Biochemist: Which surface of the target does this nanobody cover? The target is an RNA-binding S4 domain-containing protein from Thermotogales.

Target sequence: MRIDKFLKLSGLIKRRKVSQEMIKAKMVKRNGITLKAGSRISEGDVLEIEFYNKRLKIRVKNLDPKKPEYEVLEETRVWSDSP

Starting nanobody: QVQLVESGGGLVQPGGSLRLSCAASGSDFDISNMGWYRQAPGKQRELVAHISFEDYINYADSVKGRFTISRDNAKNTVYLQMNSLKPEDTAVYYCNERRRGRGAGGFNPEGRETSWGQGTQVTVSS

Computed backbone of the complex, before any changes:
Amino acid sequence: MRIDKFLKLSGLIKRRKVSQEMIKAKMVKRNGITLKAGSRISEGDVLEIEFYNKRLKIRVKNLDPKKPEYEVLEETRVWSDSP
Amino acid sequence: QVQLVESGGGLVQPGGSLRLSCAASGSDFDISNMGWYRQAPGKQRELVAHISFEDYINYADSVKGRFTISRDNAKNTVYLQMNSLKPEDTAVYYCNERRRGRGAGGFNPEGRETSWGQGTQVTVSS
């Protein structure tokens, strides 16, 4: 499954275009390596995702074509100030 | 360079409505975090409303239920719909953009970029 499709279908990001722009901005890593446009992921992959005020570390649980699932391994605050 | 241009301010009677717009240029708007702040004379600038790139929204308690922030990424524009305006809402309203800084790896937890518009005056008076 493409990473941008996974982010959208899993509910992590609501809009697929936002997922694509995040990948282009190098905001998504797998095993410490920045993913590229068109990167595909597999079950068991560990992903790090940069959000507004946090970073999530997740494991891909399954790649169900309609609703792929993940588990949160770690959540880290990225900035000290709120919006 | 990021530029933010606010519009839609003006004079309105109590109970009236205004819609502010902020057009962004020179930014990656789809991953930008947008906000409205306001500053009344003699007061500190305060948050009014914020919308993140993942669509999380926060409001100041003083405007909840009256103001609505929204974004149109196709137009690189953020809006503030202000209803049931009160004299206490009188201020200069500023558009704000925040995003993480860019580094060689694209991931920089230390960096943050902030841009401000020049502001638009909102006056609520009889």

Structural biologist: It covers a helix bearing the target's Val18 and Met22, plus loops carrying Met27, Phe51 and Tyr52, with charged residues nearby. Numbering is sequential along each chain, without an antibody scheme. All structures and binding effects here are computed predictions, not experimental findings.

Biochemist: The first round puts Glu54Pro into the binder's CDR2. What happens?

Structural biologist: Predicted binding is much weaker. Glu54 lies against the target's Phe51 and hydrogen-bonds to the backbone of Tyr52, whereas the mutant cannot be placed reliably. Proline probably removes that bond and constrains the loop.

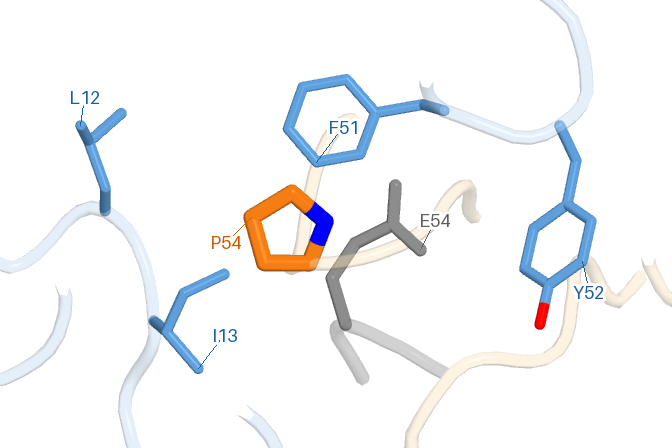
Glu54Pro, with the old side chain gray, the new one orange, and target residues Leu12, Ile13, Phe51 and Tyr52 blue. These views use one predicted model apiece and draw its polar contacts as dashes; only those that persist from model to model count as bonds in the text.

Biochemist: And Phe53Leu, next door?

Structural biologist: It is predicted to weaken binding greatly. Phe53 nestles among the target's Val18, Met22, Met27, Phe51 and Tyr52. No dependable complex emerges with leucine, suggesting this hydrophobic patch needs the larger, flat ring.

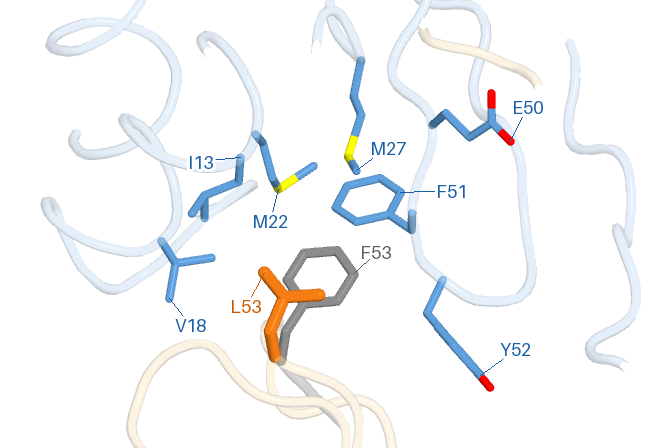
Phe53Leu among target residues Val18, Met22, Met27, Phe51 and Tyr52.

Biochemist: What about Ile31Asn in CDR1, with Arg100Leu and Pro109Leu in CDR3?

Structural biologist: That design is far less likely to bind, by the model, and its placement is uncertain. Originally, Ile31 touches the target's Glu21 and Met22, Arg100 meets its Ala25, Met27 and Glu50, and Pro109 grazes its Val78 and Trp79. No single mutation can be blamed.

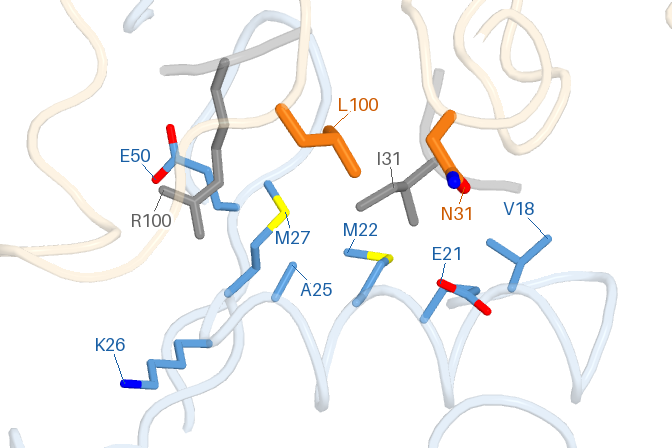
Arg100Leu and Ile31Asn near target residues Glu21, Met22, Ala25, Met27 and Glu50.

Biochemist: How do Arg100Asn, Phe107Trp and Asn108His fare in CDR3?

Structural biologist: They are predicted to strengthen binding, and this becomes the running best. Asn100 trades arginine's contacts for hydrogen bonds to the target's Glu50 and Tyr52 backbone. Trp107 still covers the target's Glu50 and Arg55, exchanging Lys29 for Met27. His108, at a previously unengaged position, reaches the target's Glu50 and Val78 and hydrogen-bonds to Trp79. Any of the three could contribute.

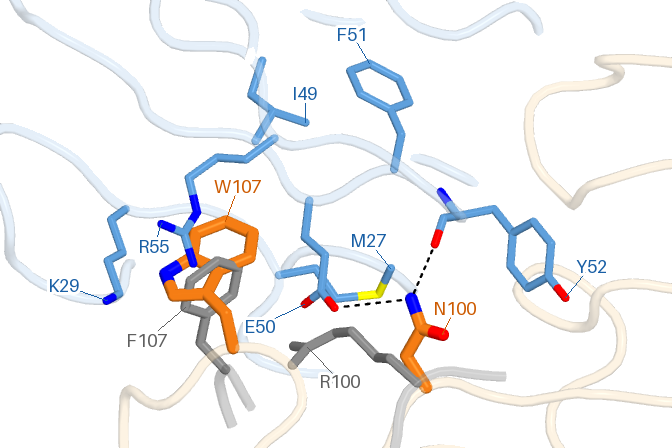
Phe107Trp and Arg100Asn with target residues Met27, Lys29, Glu50, Tyr52 and Arg55.

Biochemist: From there, what do Glu54Asn, Asn100Arg and His108Thr do?

Structural biologist: Predicted binding is weaker. Residue 54 leaves the target's Phe51 and Tyr52 for Ile13. Arg100 forms a salt bridge with the target's Glu50 but gives up its Tyr52 backbone, and Thr108 loses histidine's contacts. The losses seem to outweigh the gains.

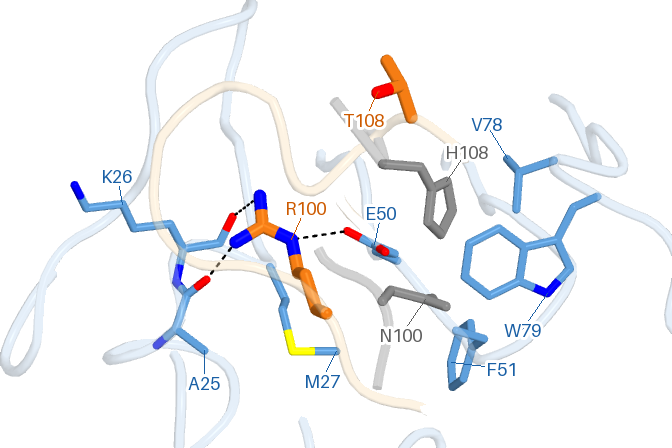
Asn100Arg and His108Thr with target residues Ala25, Lys26, Glu50, Val78 and Trp79.

Biochemist: And Asp30Tyr with Phe53Glu?

Structural biologist: The pair is predicted to diminish binding sharply, leaving no trustworthy arrangement. Replacing Asp30 removes a like charge beside the target's Glu21, but glutamate at 53 would put a charge into the hydrophobic patch. That is the likelier cause, though it is not isolated.

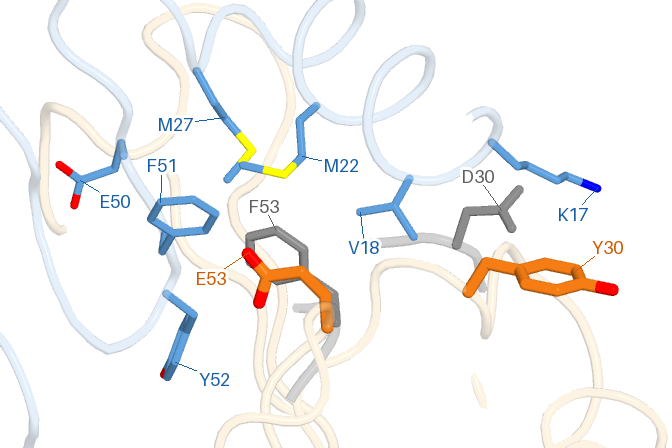
Phe53Glu and Asp30Tyr near target residues Lys17, Val18, Met22, Phe51 and Tyr52.

Biochemist: What does Glu54Asn do alone?

Structural biologist: The design is predicted to bind worse. Asn54 touches the target's Ile13 and hydrogen-bonds to the backbone of Leu12 and Lys14. However, binder residues 54 and 112 both lose their bonds to the target's Tyr52, which may be the greater cost.

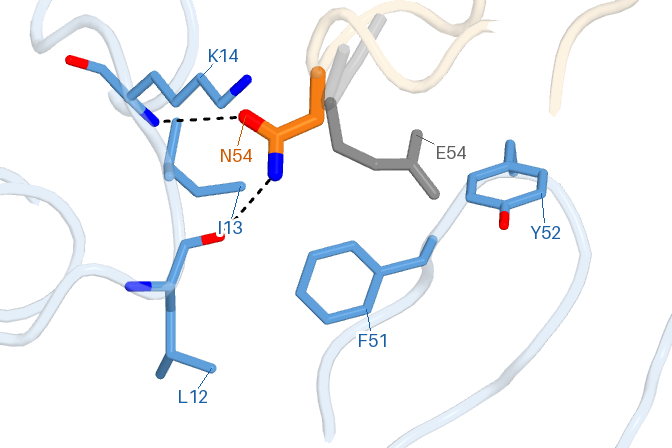
Glu54Asn with target residues Leu12, Ile13, Lys14, Phe51 and Tyr52.

Biochemist: How about Gly103Glu in CDR3?

Structural biologist: It is predicted to weaken binding. Glycine has no lasting contact, while glutamate gains a salt bridge to the target's Lys26, so the contacts do not explain this. Perhaps the loop needs glycine's flexibility.

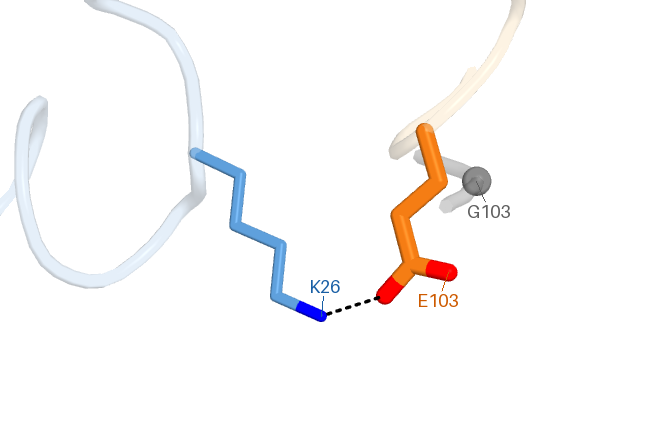
Gly103Glu beside target residue Lys26.

Biochemist: And Asn100Asp?

Structural biologist: Predicted binding is far weaker, with no reliable placement. Asparagine's amide can donate hydrogen bonds to the target's Glu50 and Tyr52 backbone. Aspartate has a similar shape but cannot donate them, and Glu50 probably repels it.

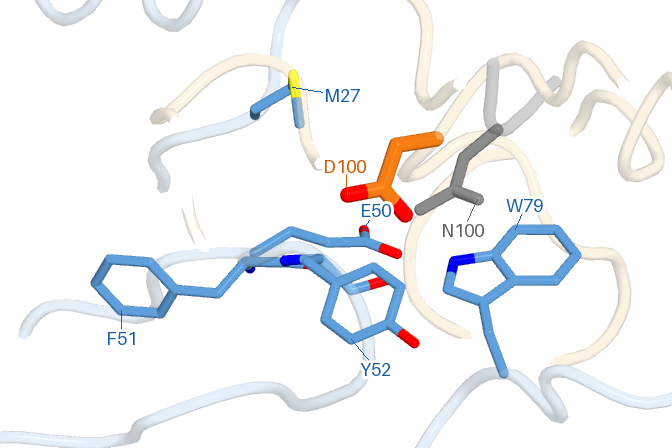
Asn100Asp near target residues Glu50, Phe51 and Tyr52.

Biochemist: What comes of pairing Glu54Asn with Tyr56Asp in CDR2?

Structural biologist: Together they are predicted to boost binding, and both join the running best. Asn54 again switches to the target's Leu12 to Lys14 stretch. Since that mutation alone is unfavorable, Tyr56Asp makes the difference. Tyr56 has no stable contact and Asp56 only brushes the target's Lys14, so attraction to that basic loop is a tentative explanation.

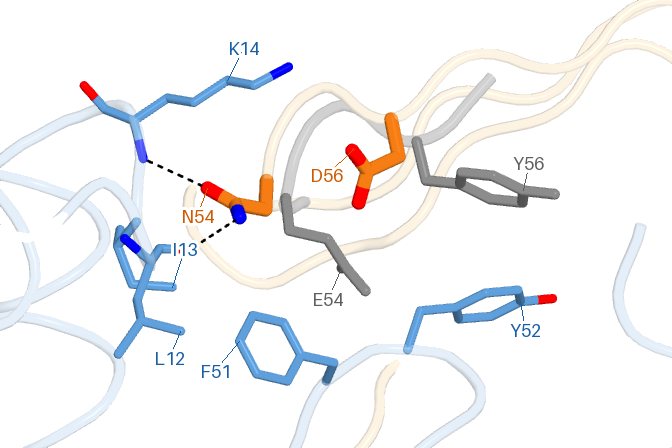
Glu54Asn and Tyr56Asp with target residues Leu12, Ile13 and Lys14.

Biochemist: What about Gly101Arg and Gly106Asn in CDR3?

Structural biologist: Predicted binding is about unchanged, so neither is kept. Gly101 skims the target's Glu50, Gly106 has no regular partner, and neither replacement engages the target consistently.

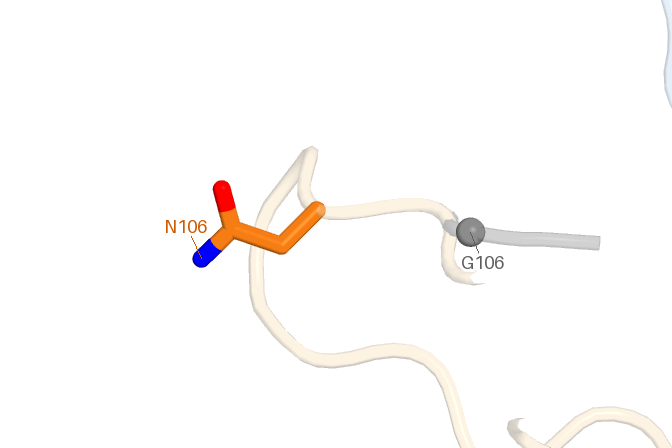
Gly106Asn, with the old binder laid onto the new pose and no target residue close enough to draw.

Biochemist: And the reversal, Asn54Glu?

Structural biologist: It is predicted to diminish binding greatly. Glutamate regains the target's Phe51 and has a backbone bond with Lys14, but loses Leu12 and Ile13. The preference at 54 thus appears to depend on its neighbors: beside the binder's Asp55 and Asp56, another acid may crowd the loop with charge.

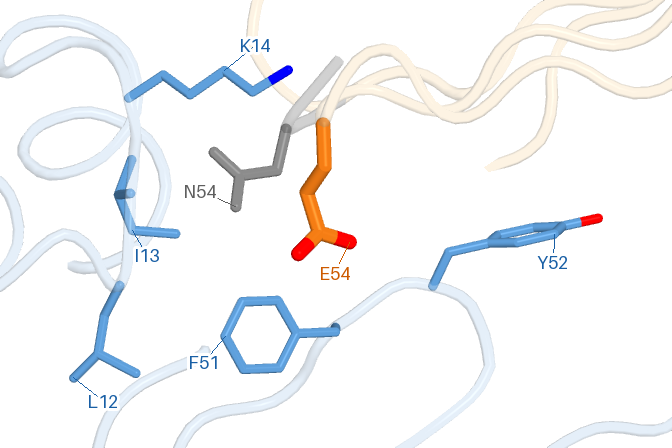
Asn54Glu with target residues Leu12, Ile13, Lys14 and Phe51.

Biochemist: How does the round with Asp28His, Asn100Tyr and Trp107Tyr go?

Structural biologist: This design is less likely to bind, by the model. Tyr100 loses asparagine's bonds to the target's Phe51 and Tyr52 backbone. Tyr107 only grazes the target's Ala25 and Lys26, whereas tryptophan spans its Met27, Lys29, Glu48, Glu50 and Arg55. His28 in CDR1 adds just a faint touch on the target's Glu21. Either CDR3 loss could be responsible.

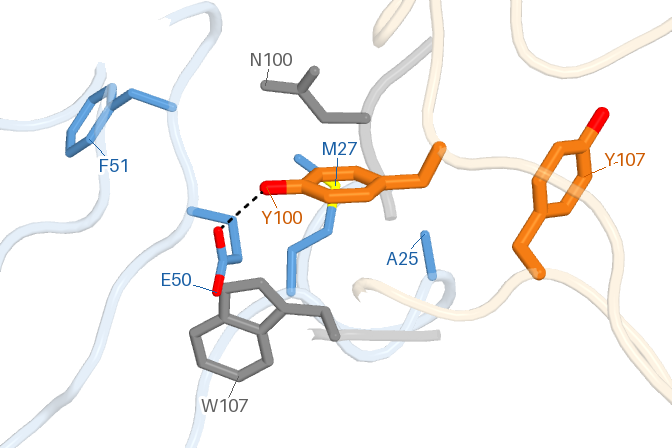
Trp107Tyr and Asn100Tyr near target residues Ala25, Met27, Glu50 and Phe51, with the old binder laid onto the new pose.

Biochemist: And Ser52Arg in CDR2?

Structural biologist: Predicted binding is much weaker. The binder's Ser52 lightly touches the target's Tyr52, and arginine yields no convincing complex. There may be too little room for a long, charged side chain.

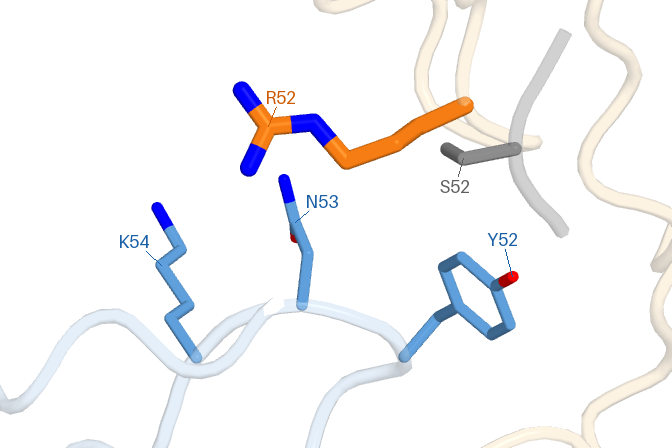
Ser52Arg near target residues Tyr52, Asn53 and Lys54.

Biochemist: What does Asn100Trp do?

Structural biologist: The mutant is predicted to bind far worse. Its ring rests on the target's Met27 and Glu50, but the backbone hydrogen bonds disappear, and the binder's Trp107 loses the target's Lys29 and Arg55. The bulk seems to disturb neighboring contacts.

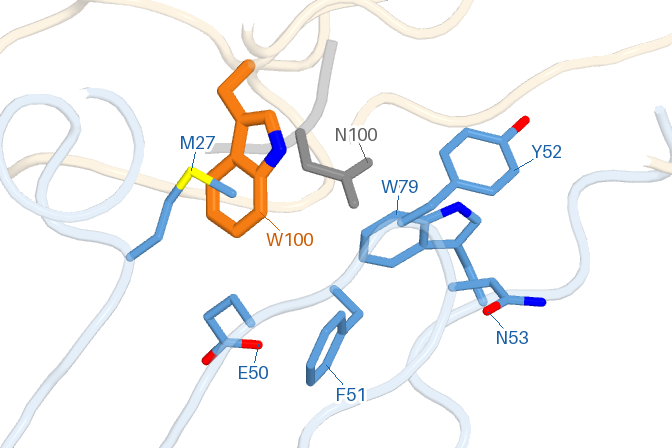
Asn100Trp with target residues Met27, Glu50, Phe51 and Tyr52.

Biochemist: How about Gly101Lys?

Structural biologist: Predicted binding is stronger, and the running best takes on this mutation. Glycine's faint contact with the target's Glu50 goes and lysine finds no steady partner, so direct contacts do not explain the gain. An effect on loop shape is possible.

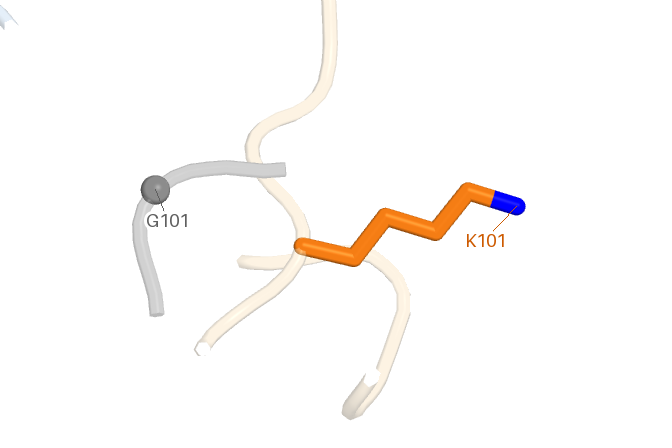
Gly101Lys, with the old binder laid onto the new pose and no target residue near enough to show.

Biochemist: And Asn100Tyr by itself?

Structural biologist: It is predicted to weaken binding severely. Tyrosine hydrogen-bonds to the target's Trp79 and Phe51 backbone instead of Glu50 and Tyr52. The binder's Arg102 and Arg112 also lose salt bridges to the target's Glu50 and Asp81, again suggesting that a ring here unsettles CDR3.

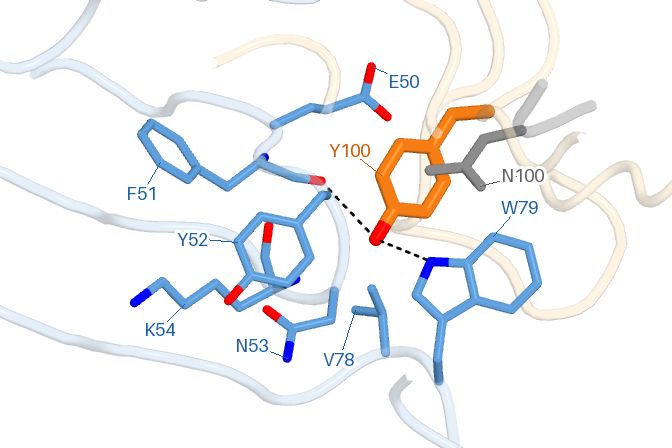
Asn100Tyr with target residues Glu50, Phe51, Tyr52 and Trp79.

Biochemist: Which design is best overall?

Structural biologist: The one carrying Glu54Asn, Tyr56Asp, Arg100Asn, Gly101Lys, Phe107Trp and Asn108His. It is predicted to bind far better than the start, with a confidently modelled interface.

Final sequence: QVQLVESGGGLVQPGGSLRLSCAASGSDFDISNMGWYRQAPGKQRELVAHISFNDDINYADSVKGRFTISRDNAKNTVYLQMNSLKPEDTAVYYCNERRNKRGAGGWHPEGRETSWGQGTQVTVSS

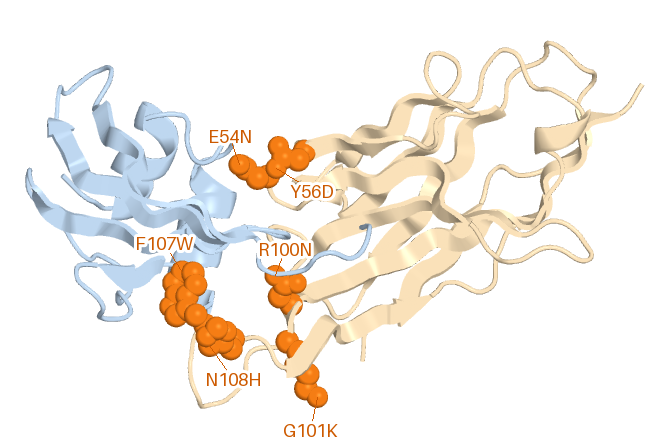
The whole final complex, with the target pale blue, the binder pale orange and side chains that differ from the start as orange spheres.

Biochemist: So what does this target want from a binder?

Structural biologist: The predictions favor aromatic Phe53 in the target's hydrophobic patch, and a small, neutral hydrogen-bond donor, Asn100, beside its Glu50 and Tyr52. They favor Asn54 along the target's Leu12 to Lys14 backbone, provided the binder also has Asp56. On the binder, Trp107 supplies a broad contact surface, though its contribution is never isolated, and Lys101 seems to help indirectly. They disfavor leucine or an acid at binder position 53, proline at 54, acids at both 54 and 56, arginine at 52, glutamate at 103, and an acid or large ring at 100.